Student: The target is a DUF4160 domain-containing protein from Cytophagales: MPRVLTIQGYIFYFFAADCAERAHMHVKKGDASGKLWIKPDIAVFYLKGFKQKEKRQLLKLAEENIAQLTEYWDAYCNN

The starting antibody Fv, numbered sequentially along each chain, is: VH: QVQLVQSGAEVKKPGSSVKVSCKASGGSFGEYTISWVRQAPGQGLEWMGGILALIDKTNYAQKFQGRVTITADESTSTAYMELSSLRSEDTAVYYCARRNSEAGALAFWGQGTLVTVSS VL: DIQMTQSPSSLSASVGDRVTITCRASQSIRNLLNWYQQKPGKAPKLLIYAAHILQSGVPSRFSGSGSGTDFTLTISSLQPEDFATYYCQQIYKYPLTFGQGTKVEIK

A model of the two together, with the target as the first chain:
């Protein structure tokens, strides 16, 4: 399980089996979890257990780091 | 279920501006991009831009950069598209549409707003 | 910008015919292609996303295939209600461009 980025308590990661799907990152913080599509831009698949402020924060962090998230996915999934 | 309801038809003079509203209901607002797509009479679909309201992030087609402004108001679950410096070729039906969560495809469409620009 | 070119621009077919519409991207878009149906005076309706996945409620006579640059929408047995204009759209890269459309007329 690659952990691509940990920032402000948010962990962005994906599973090796995920490479067959559209490019995405899982995100978690404590008991809250979600999944974000990363191409062509950040898009929510789901977010569970996050407060509205946390949703803003994690989306902003993902947007600011989208190049790193995408590069890691592409390199790992060889797509 | 997600519903998008747009403001009514408008008749505008060249050189003026129009602001079309798109009120969303039946789902989370702000987490999913709202796109604006227009269609001139007898013509195809043209993507204008979109907004991810929760972080106020916009993307515009270069053709409209400088003339279009897309905004959203989370408290009313409403997106807006304003097109300025109107010309007769801006006569079109303007749609708002929300992406689905699975693939980014425009699964939910407003009814369309006819904007007529007449000299 | 990624150009999306549909072929043909229009066609006429009989009820029961197999209809094939193609969409070509100017560069690879992987499987990030959607198909829409639009009837006169109505908003477009999503038919297929991710090149081949049927949207909920879409009849099984519709199917999509392709990846990379060449994509196909197939109607296996054309019905009277399938008179419409069909659009492909790429979502690989901004701006999210549509093809020019294919008008399907029933003979």

Tutor: Every structure and outcome here is a computed prediction, with no experiment to confirm it.

Student: Heavy Glu31 forms a salt bridge with target Lys55, while heavy Glu102 grazes target Arg22, Trp37 and Phe45. What do Glu31Leu and Glu102Leu do to affinity?

Tutor: They lower predicted affinity sharply, leaving no reliable pose. Leucine cannot pair with Lys55, which may matter, but either swap could be responsible.

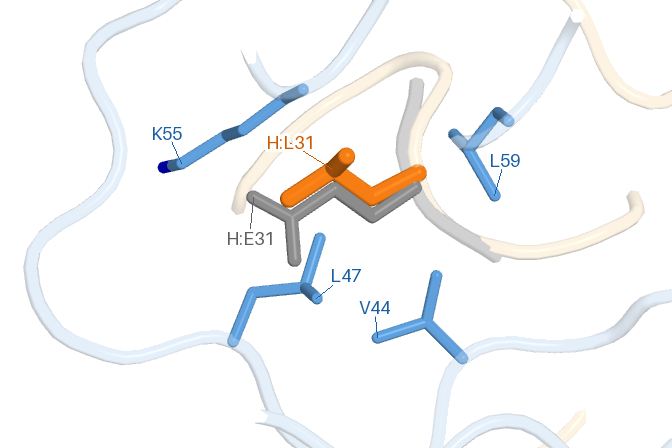
Heavy Glu31Leu near target Lys55 and Leu59, with old side chains gray, new ones orange and target residues blue. Only one of the repeated predictions is pictured each time, with dashes for its possible hydrogen bonds; the description keeps to bonds found in a majority of the models.

Student: Heavy Lys57 forms salt bridges with target Asp41 and Glu63. Does Lys57Asn, with Glu102Tyr at that same glancing heavy position, lose or gain affinity?

Tutor: It loses heavily in the prediction, again without a trustworthy pose. Removing a positive charge between two acids is a plausible cause, though the tyrosine could contribute.

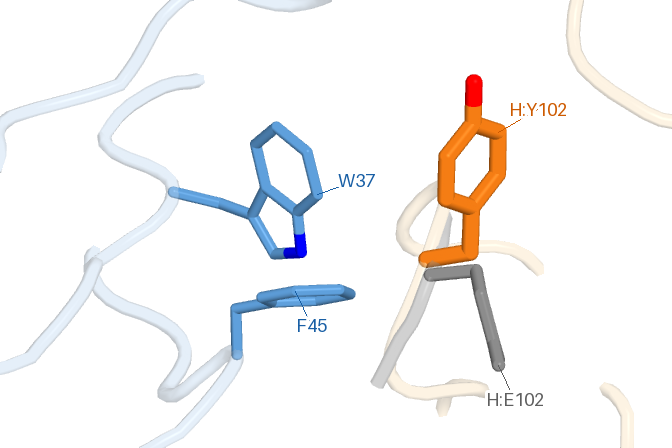
Heavy Glu102Tyr near target Trp37 and Phe45.

Student: Light Arg30 sits near the like charge of target Lys39, and light Ile91 brushes target Pro40. After Arg30Trp and Ile91Asp, is binding more or less avid?

Tutor: Far more avid, the prediction suggests, making this the best design so far. Trp30 lies against target Ala20, Glu21 and Arg22, and Asp91 forms a salt bridge with Arg22. Relieved repulsion, added packing and the new charge pair could all help.

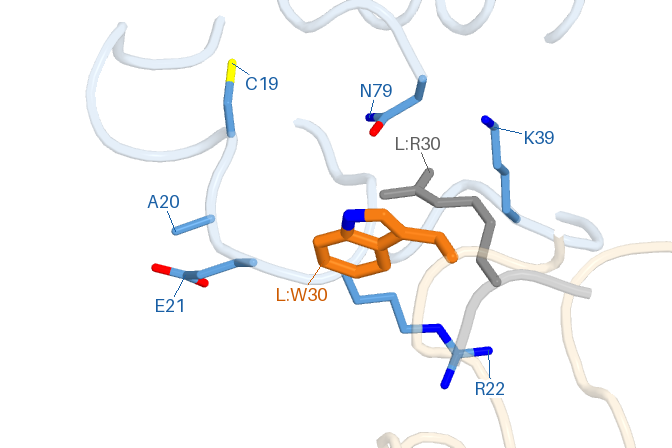
Light Arg30Trp near target Ala20, Glu21, Arg22 and Lys39.

Student: Heavy Leu54 rests on target Lys55, Arg56 and Leu59, with a backbone hydrogen bond to Arg56. Heavy Lys57 now just leans on target Glu63. Is binding preserved with Leu54Met and Lys57Pro?

Tutor: No, predicted binding is reduced. Both new residues keep those contacts, so the contacts don't explain the drop.

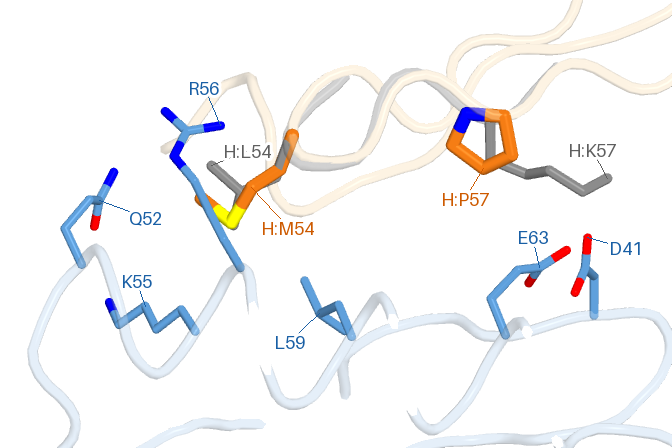
Heavy Leu54Met and Lys57Pro near target Lys55, Arg56, Leu59 and Glu63.

Student: Heavy Asn59 hydrogen-bonds to target Asp41, and light Asp91 pairs with target Arg22. Is binding lower or higher after Asn59Thr and Asp91Asn?

Tutor: Much lower, as modelled. Thr59 has no lasting contact, and Asn91 only skims Arg22 and Pro40. Asparagine keeps aspartate's shape without its charge, so the lost salt bridge is a likely cause, alongside the lost hydrogen bond.

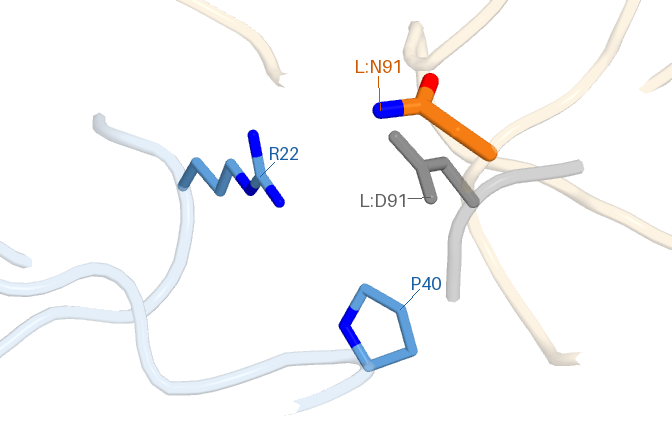
Light Asp91Asn near target Arg22 and Pro40.

Student: Light Tyr92 packs against target Lys39, and light Lys93 grazes target Pro40. Tell me what Tyr92Lys and Lys93Thr do to affinity.

Tutor: They lower predicted affinity. Both new residues hardly reach the target, and light Trp30 loses target Ala20. A lysine may be unwelcome beside Lys39.

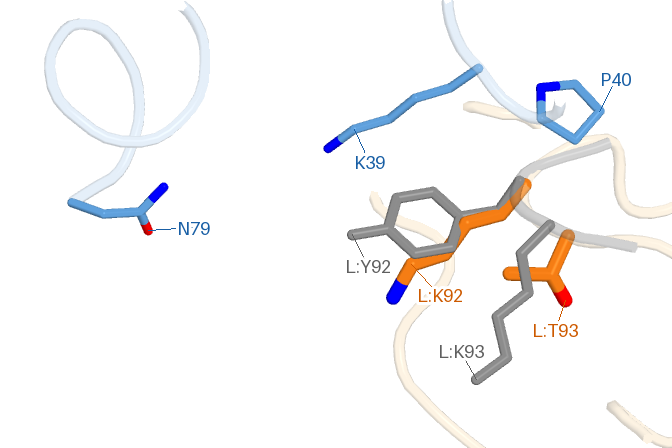
Light Tyr92Lys and Lys93Thr near target Lys39 and Pro40.

Student: Heavy Ser101 and Glu102 both rest on target Phe45, and Ser101 makes a backbone hydrogen bond with target Trp37. Does the Ser101Met, Glu102Trp variant lose or gain affinity?

Tutor: It is predicted to lose affinity. Trp102 keeps Phe45 and takes over the Trp37 bond, while Met101 is left with glancing contacts. Perhaps two bulkier residues shift the loop.

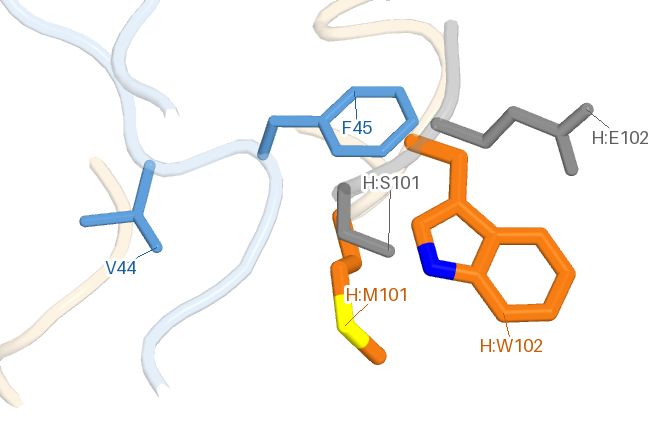
Heavy Ser101Met and Glu102Trp near target Val44 and Phe45.

Student: Light Tyr94 covers target Pro40 and Asp41, and light Asp91 has its salt bridge with target Arg22. After Asp91Gln and Tyr94Asp, is binding more or less avid?

Tutor: Far less avid in the model. Gln91 scarcely meets Arg22, and Asp94 faces the like charge of Asp41. Losing an attraction while adding a repulsion probably explains it.

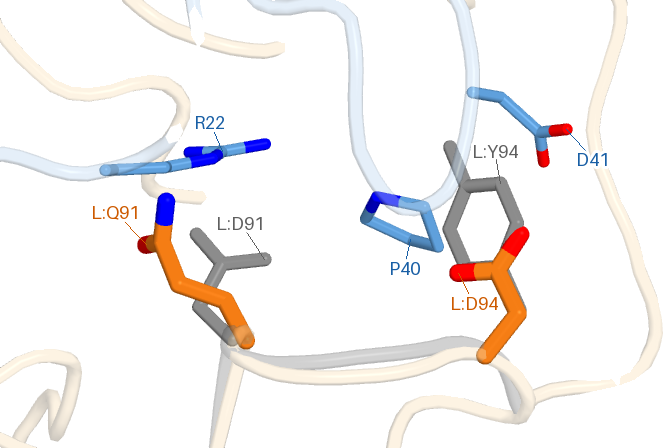
Light Tyr94Asp and Asp91Gln near target Arg22, Pro40 and Asp41, with the old binder overlaid on the new pose.

Student: Heavy Ser101 contacts target Trp37 and Phe45, while light Trp30 lies on target Ala20, Glu21 and Arg22. Is binding preserved with Ser101Ala and Trp30Asp?

Tutor: Yes, predicted binding is essentially preserved, and the best design so far stands. Ala101 keeps both contacts, since a backbone bond needs no hydroxyl. Asp30 trades packing for a salt bridge with target Lys39.

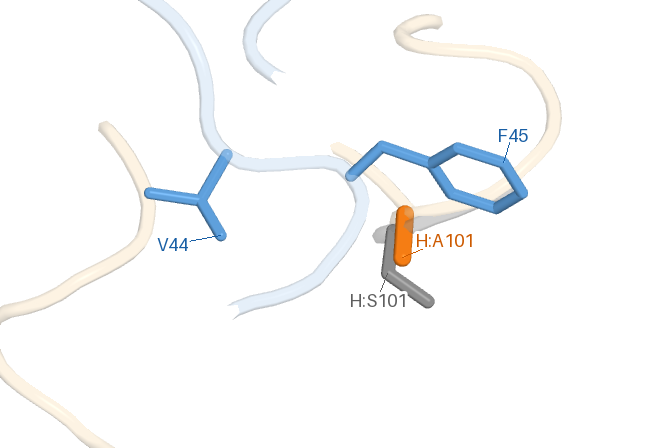
Heavy Ser101Ala near target Val44 and Phe45.

Student: Heavy Glu102 sits on target Phe45, and light Leu32 on target Arg22. Is binding lower or higher after Glu102Met and Leu32Ser?

Tutor: Lower, by prediction. Met102 retains Phe45, but Ser32 hardly reaches Arg22, and heavy Ala103 loses its backbone hydrogen bond to that arginine. A looser hold on Arg22 may be the cost.

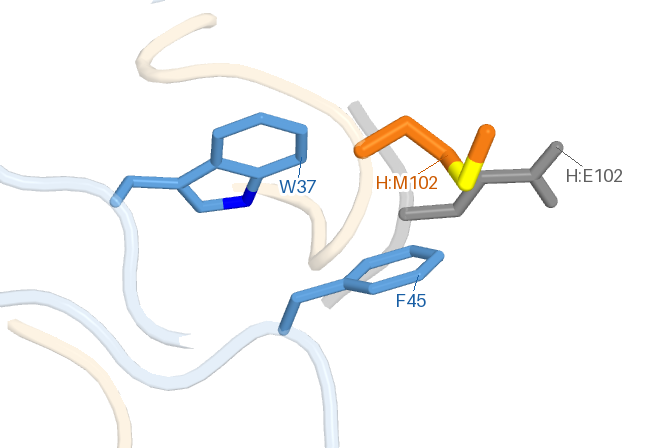
Heavy Glu102Met near target Trp37 and Phe45.

Student: Heavy Thr33 brushes target Ile42, and heavy Gly104 makes a backbone hydrogen bond with target Arg22. What do Thr33Ile and Gly104Asn do to affinity?

Tutor: They raise predicted affinity, so both carry forward. Asn104 packs against target Arg22 and Trp37 and hydrogen-bonds to the backbone of target Lys39, plausibly filling space that glycine left empty. Ile33 makes only faint contacts.

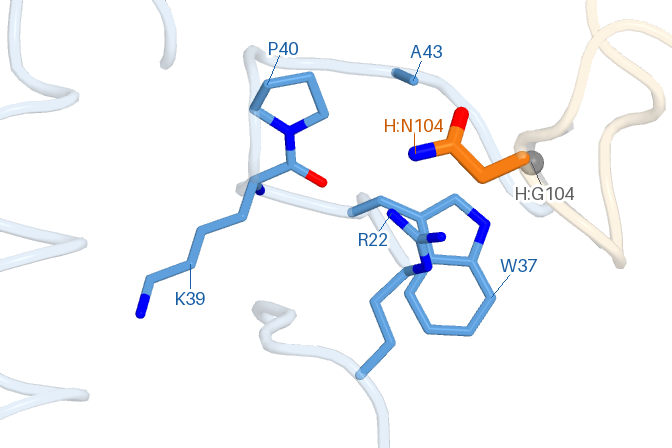
Heavy Gly104Asn near target Arg22, Trp37 and Lys39.

Student: Heavy Leu54 lies along target Lys55, Arg56 and Leu59, and light Leu32 against target Arg22. Do Leu54Pro and Leu32Gly lose or gain affinity against the best design so far?

Tutor: They lose predicted affinity. Pro54 keeps the backbone bond with Arg56 but packs only against Leu59. Gly32 nearly loses Arg22, and heavy Asn104 stops packing on target Arg22 and Trp37. Thinner packing at both sites is the likely reason.

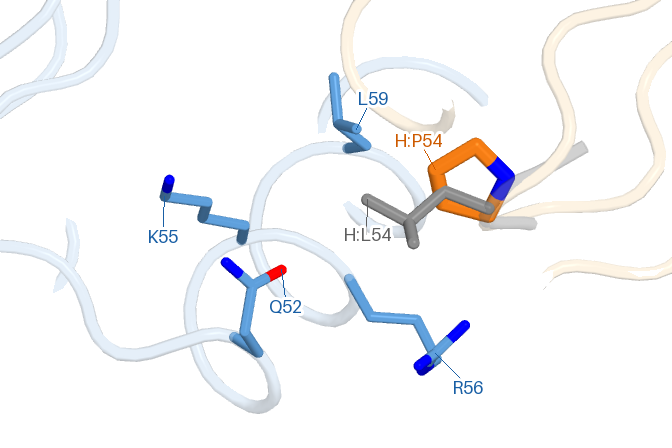
Heavy Leu54Pro near target Lys55, Arg56 and Leu59.

Student: Heavy Ala103 now only grazes target Arg22, and light Tyr94 covers target Pro40 and Asp41. After Ala103Ser and Tyr94Leu, is binding more or less avid?

Tutor: More avid, the model suggests, giving a new best design so far. Leu94 keeps tyrosine's contacts, while Ser103 and light Asp91 each gain a backbone hydrogen bond with Arg22. That firmer hold may outweigh heavy Asn104 losing its bond to target Lys39.

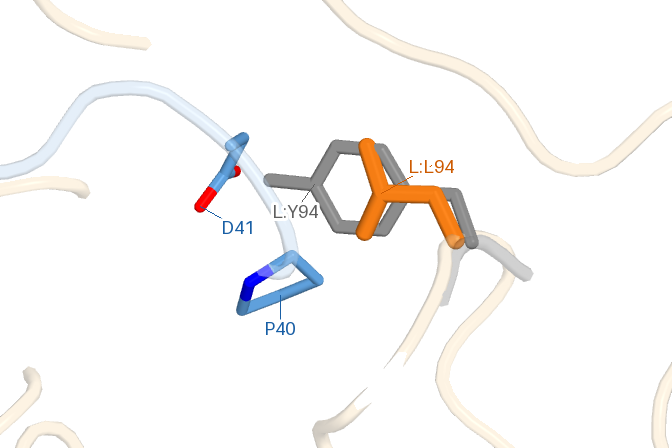
Light Tyr94Leu near target Pro40 and Asp41.

Student: Heavy Ser103 has that backbone bond with target Arg22, and light Leu96 skims target Pro40. Is binding preserved with Ser103His and Leu96Glu?

Tutor: Yes, predicted binding is about the same, and neither swap is kept. His103 retains the bond, which apparently doesn't require serine, and Glu96 stays marginal.

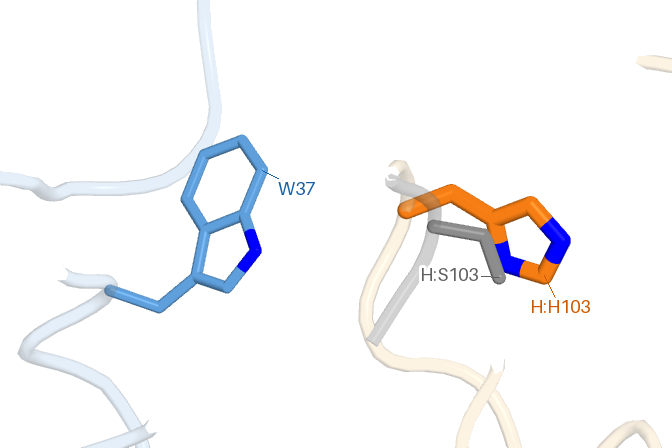
Heavy Ser103His near target Trp37.

Student: Heavy Ser101 still contacts target Trp37 and Phase45's ring, and light Trp30 now also reaches target Asn79. Is binding lower or higher with Ser101Ala and Trp30Asp on this background?

Tutor: Neither, as modelled, so nothing changes. Ala101 keeps its contacts, but Asp30 finds no steady partner this time. Tryptophan's packing therefore looks dispensable, and its earlier contribution may have come from removing arginine.

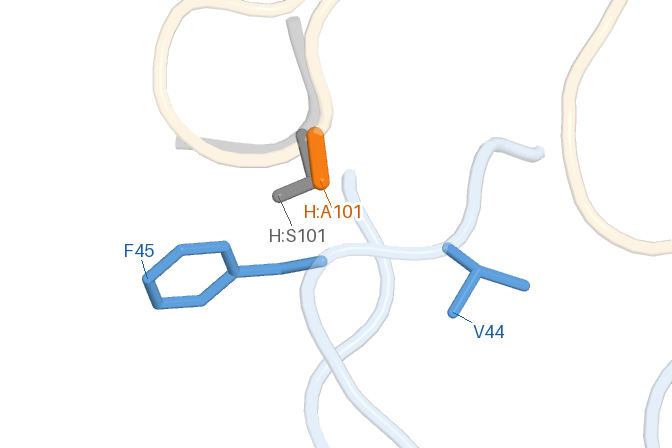
Heavy Ser101Ala beside target Val44 and Phe45.

Student: Heavy Ser28 has no lasting target contact. Light Tyr92 packs against target Lys39 and hydrogen-bonds to it and to the backbone of target Asn79. What do Ser28Asn and Tyr92Asp do to affinity?

Tutor: They leave predicted affinity about unchanged, and neither is kept. Asn28 makes no steady contact, and Asp92 only brushes target Lys39 and Pro40. Heavy Asn104 regains its bond to Lys39's backbone, perhaps compensating.

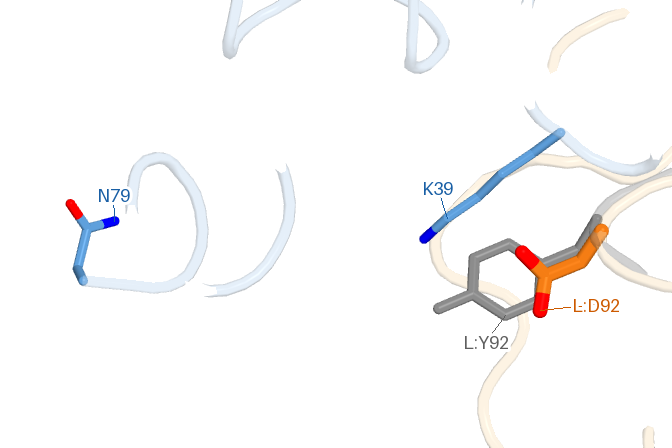
Light Tyr92Asp near target Lys39 and Asn79.

Student: Which design is best overall?

Tutor: The one with heavy Thr33Ile, Ala103Ser and Gly104Asn and light Arg30Trp, Ile91Asp and Tyr94Leu. It has a confident pose and is predicted to bind far better than the start: VH: QVQLVQSGAEVKKPGSSVKVSCKASGGSFGEYIISWVRQAPGQGLEWMGGILALIDKTNYAQKFQGRVTITADESTSTAYMELSSLRSEDTAVYYCARRNSESNALAFWGQGTLVTVSS VL: DIQMTQSPSSLSASVGDRVTITCRASQSIWNLLNWYQQKPGKAPKLLIYAAHILQSGVPSRFSGSGSGTDFTLTISSLQPEDFATYYCQQDYKLPLTFGQGTKVEIK

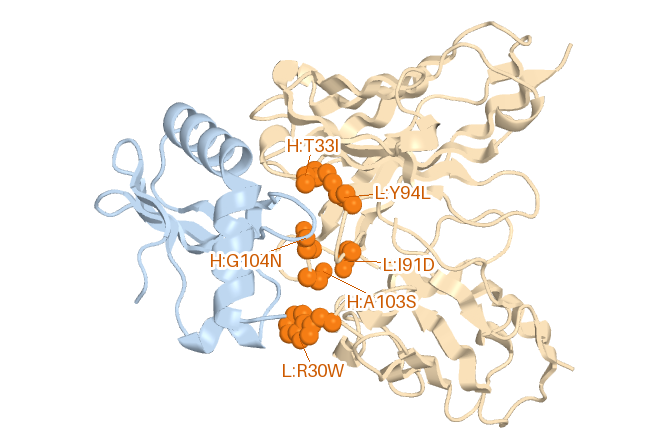
The final complex, with the target pale blue, the binder pale orange and changed side chains as orange spheres.

Student: What does this target want from a binder?

Tutor: The swaps came in pairs, so individual roles are inferred. The predictions favor surrounding target Arg22 with an acid at light 91, packing from leucine at light 32 and asparagine at heavy 104, and a backbone bond from heavy 103. They favor a small residue at heavy 101 by target Trp37 and Phe45, and leucine at light 94 over target Pro40 and Asp41.

Along the target helix, they favor keeping heavy Leu54 and Ile55 against Arg56 and Leu59, with heavy Glu31, Glu74 and Lys57 pairing with target Lys55, Arg56 and Glu63, respectively. Heavy Glu102 is also worth keeping, since every variant replacing it fared worse.

Light 30 and 92 tolerate aspartate, but the predictions disfavor positive charge there, near target Lys39. They also disfavor an acid at light 94, shrinking light 32 and neutralizing light 91.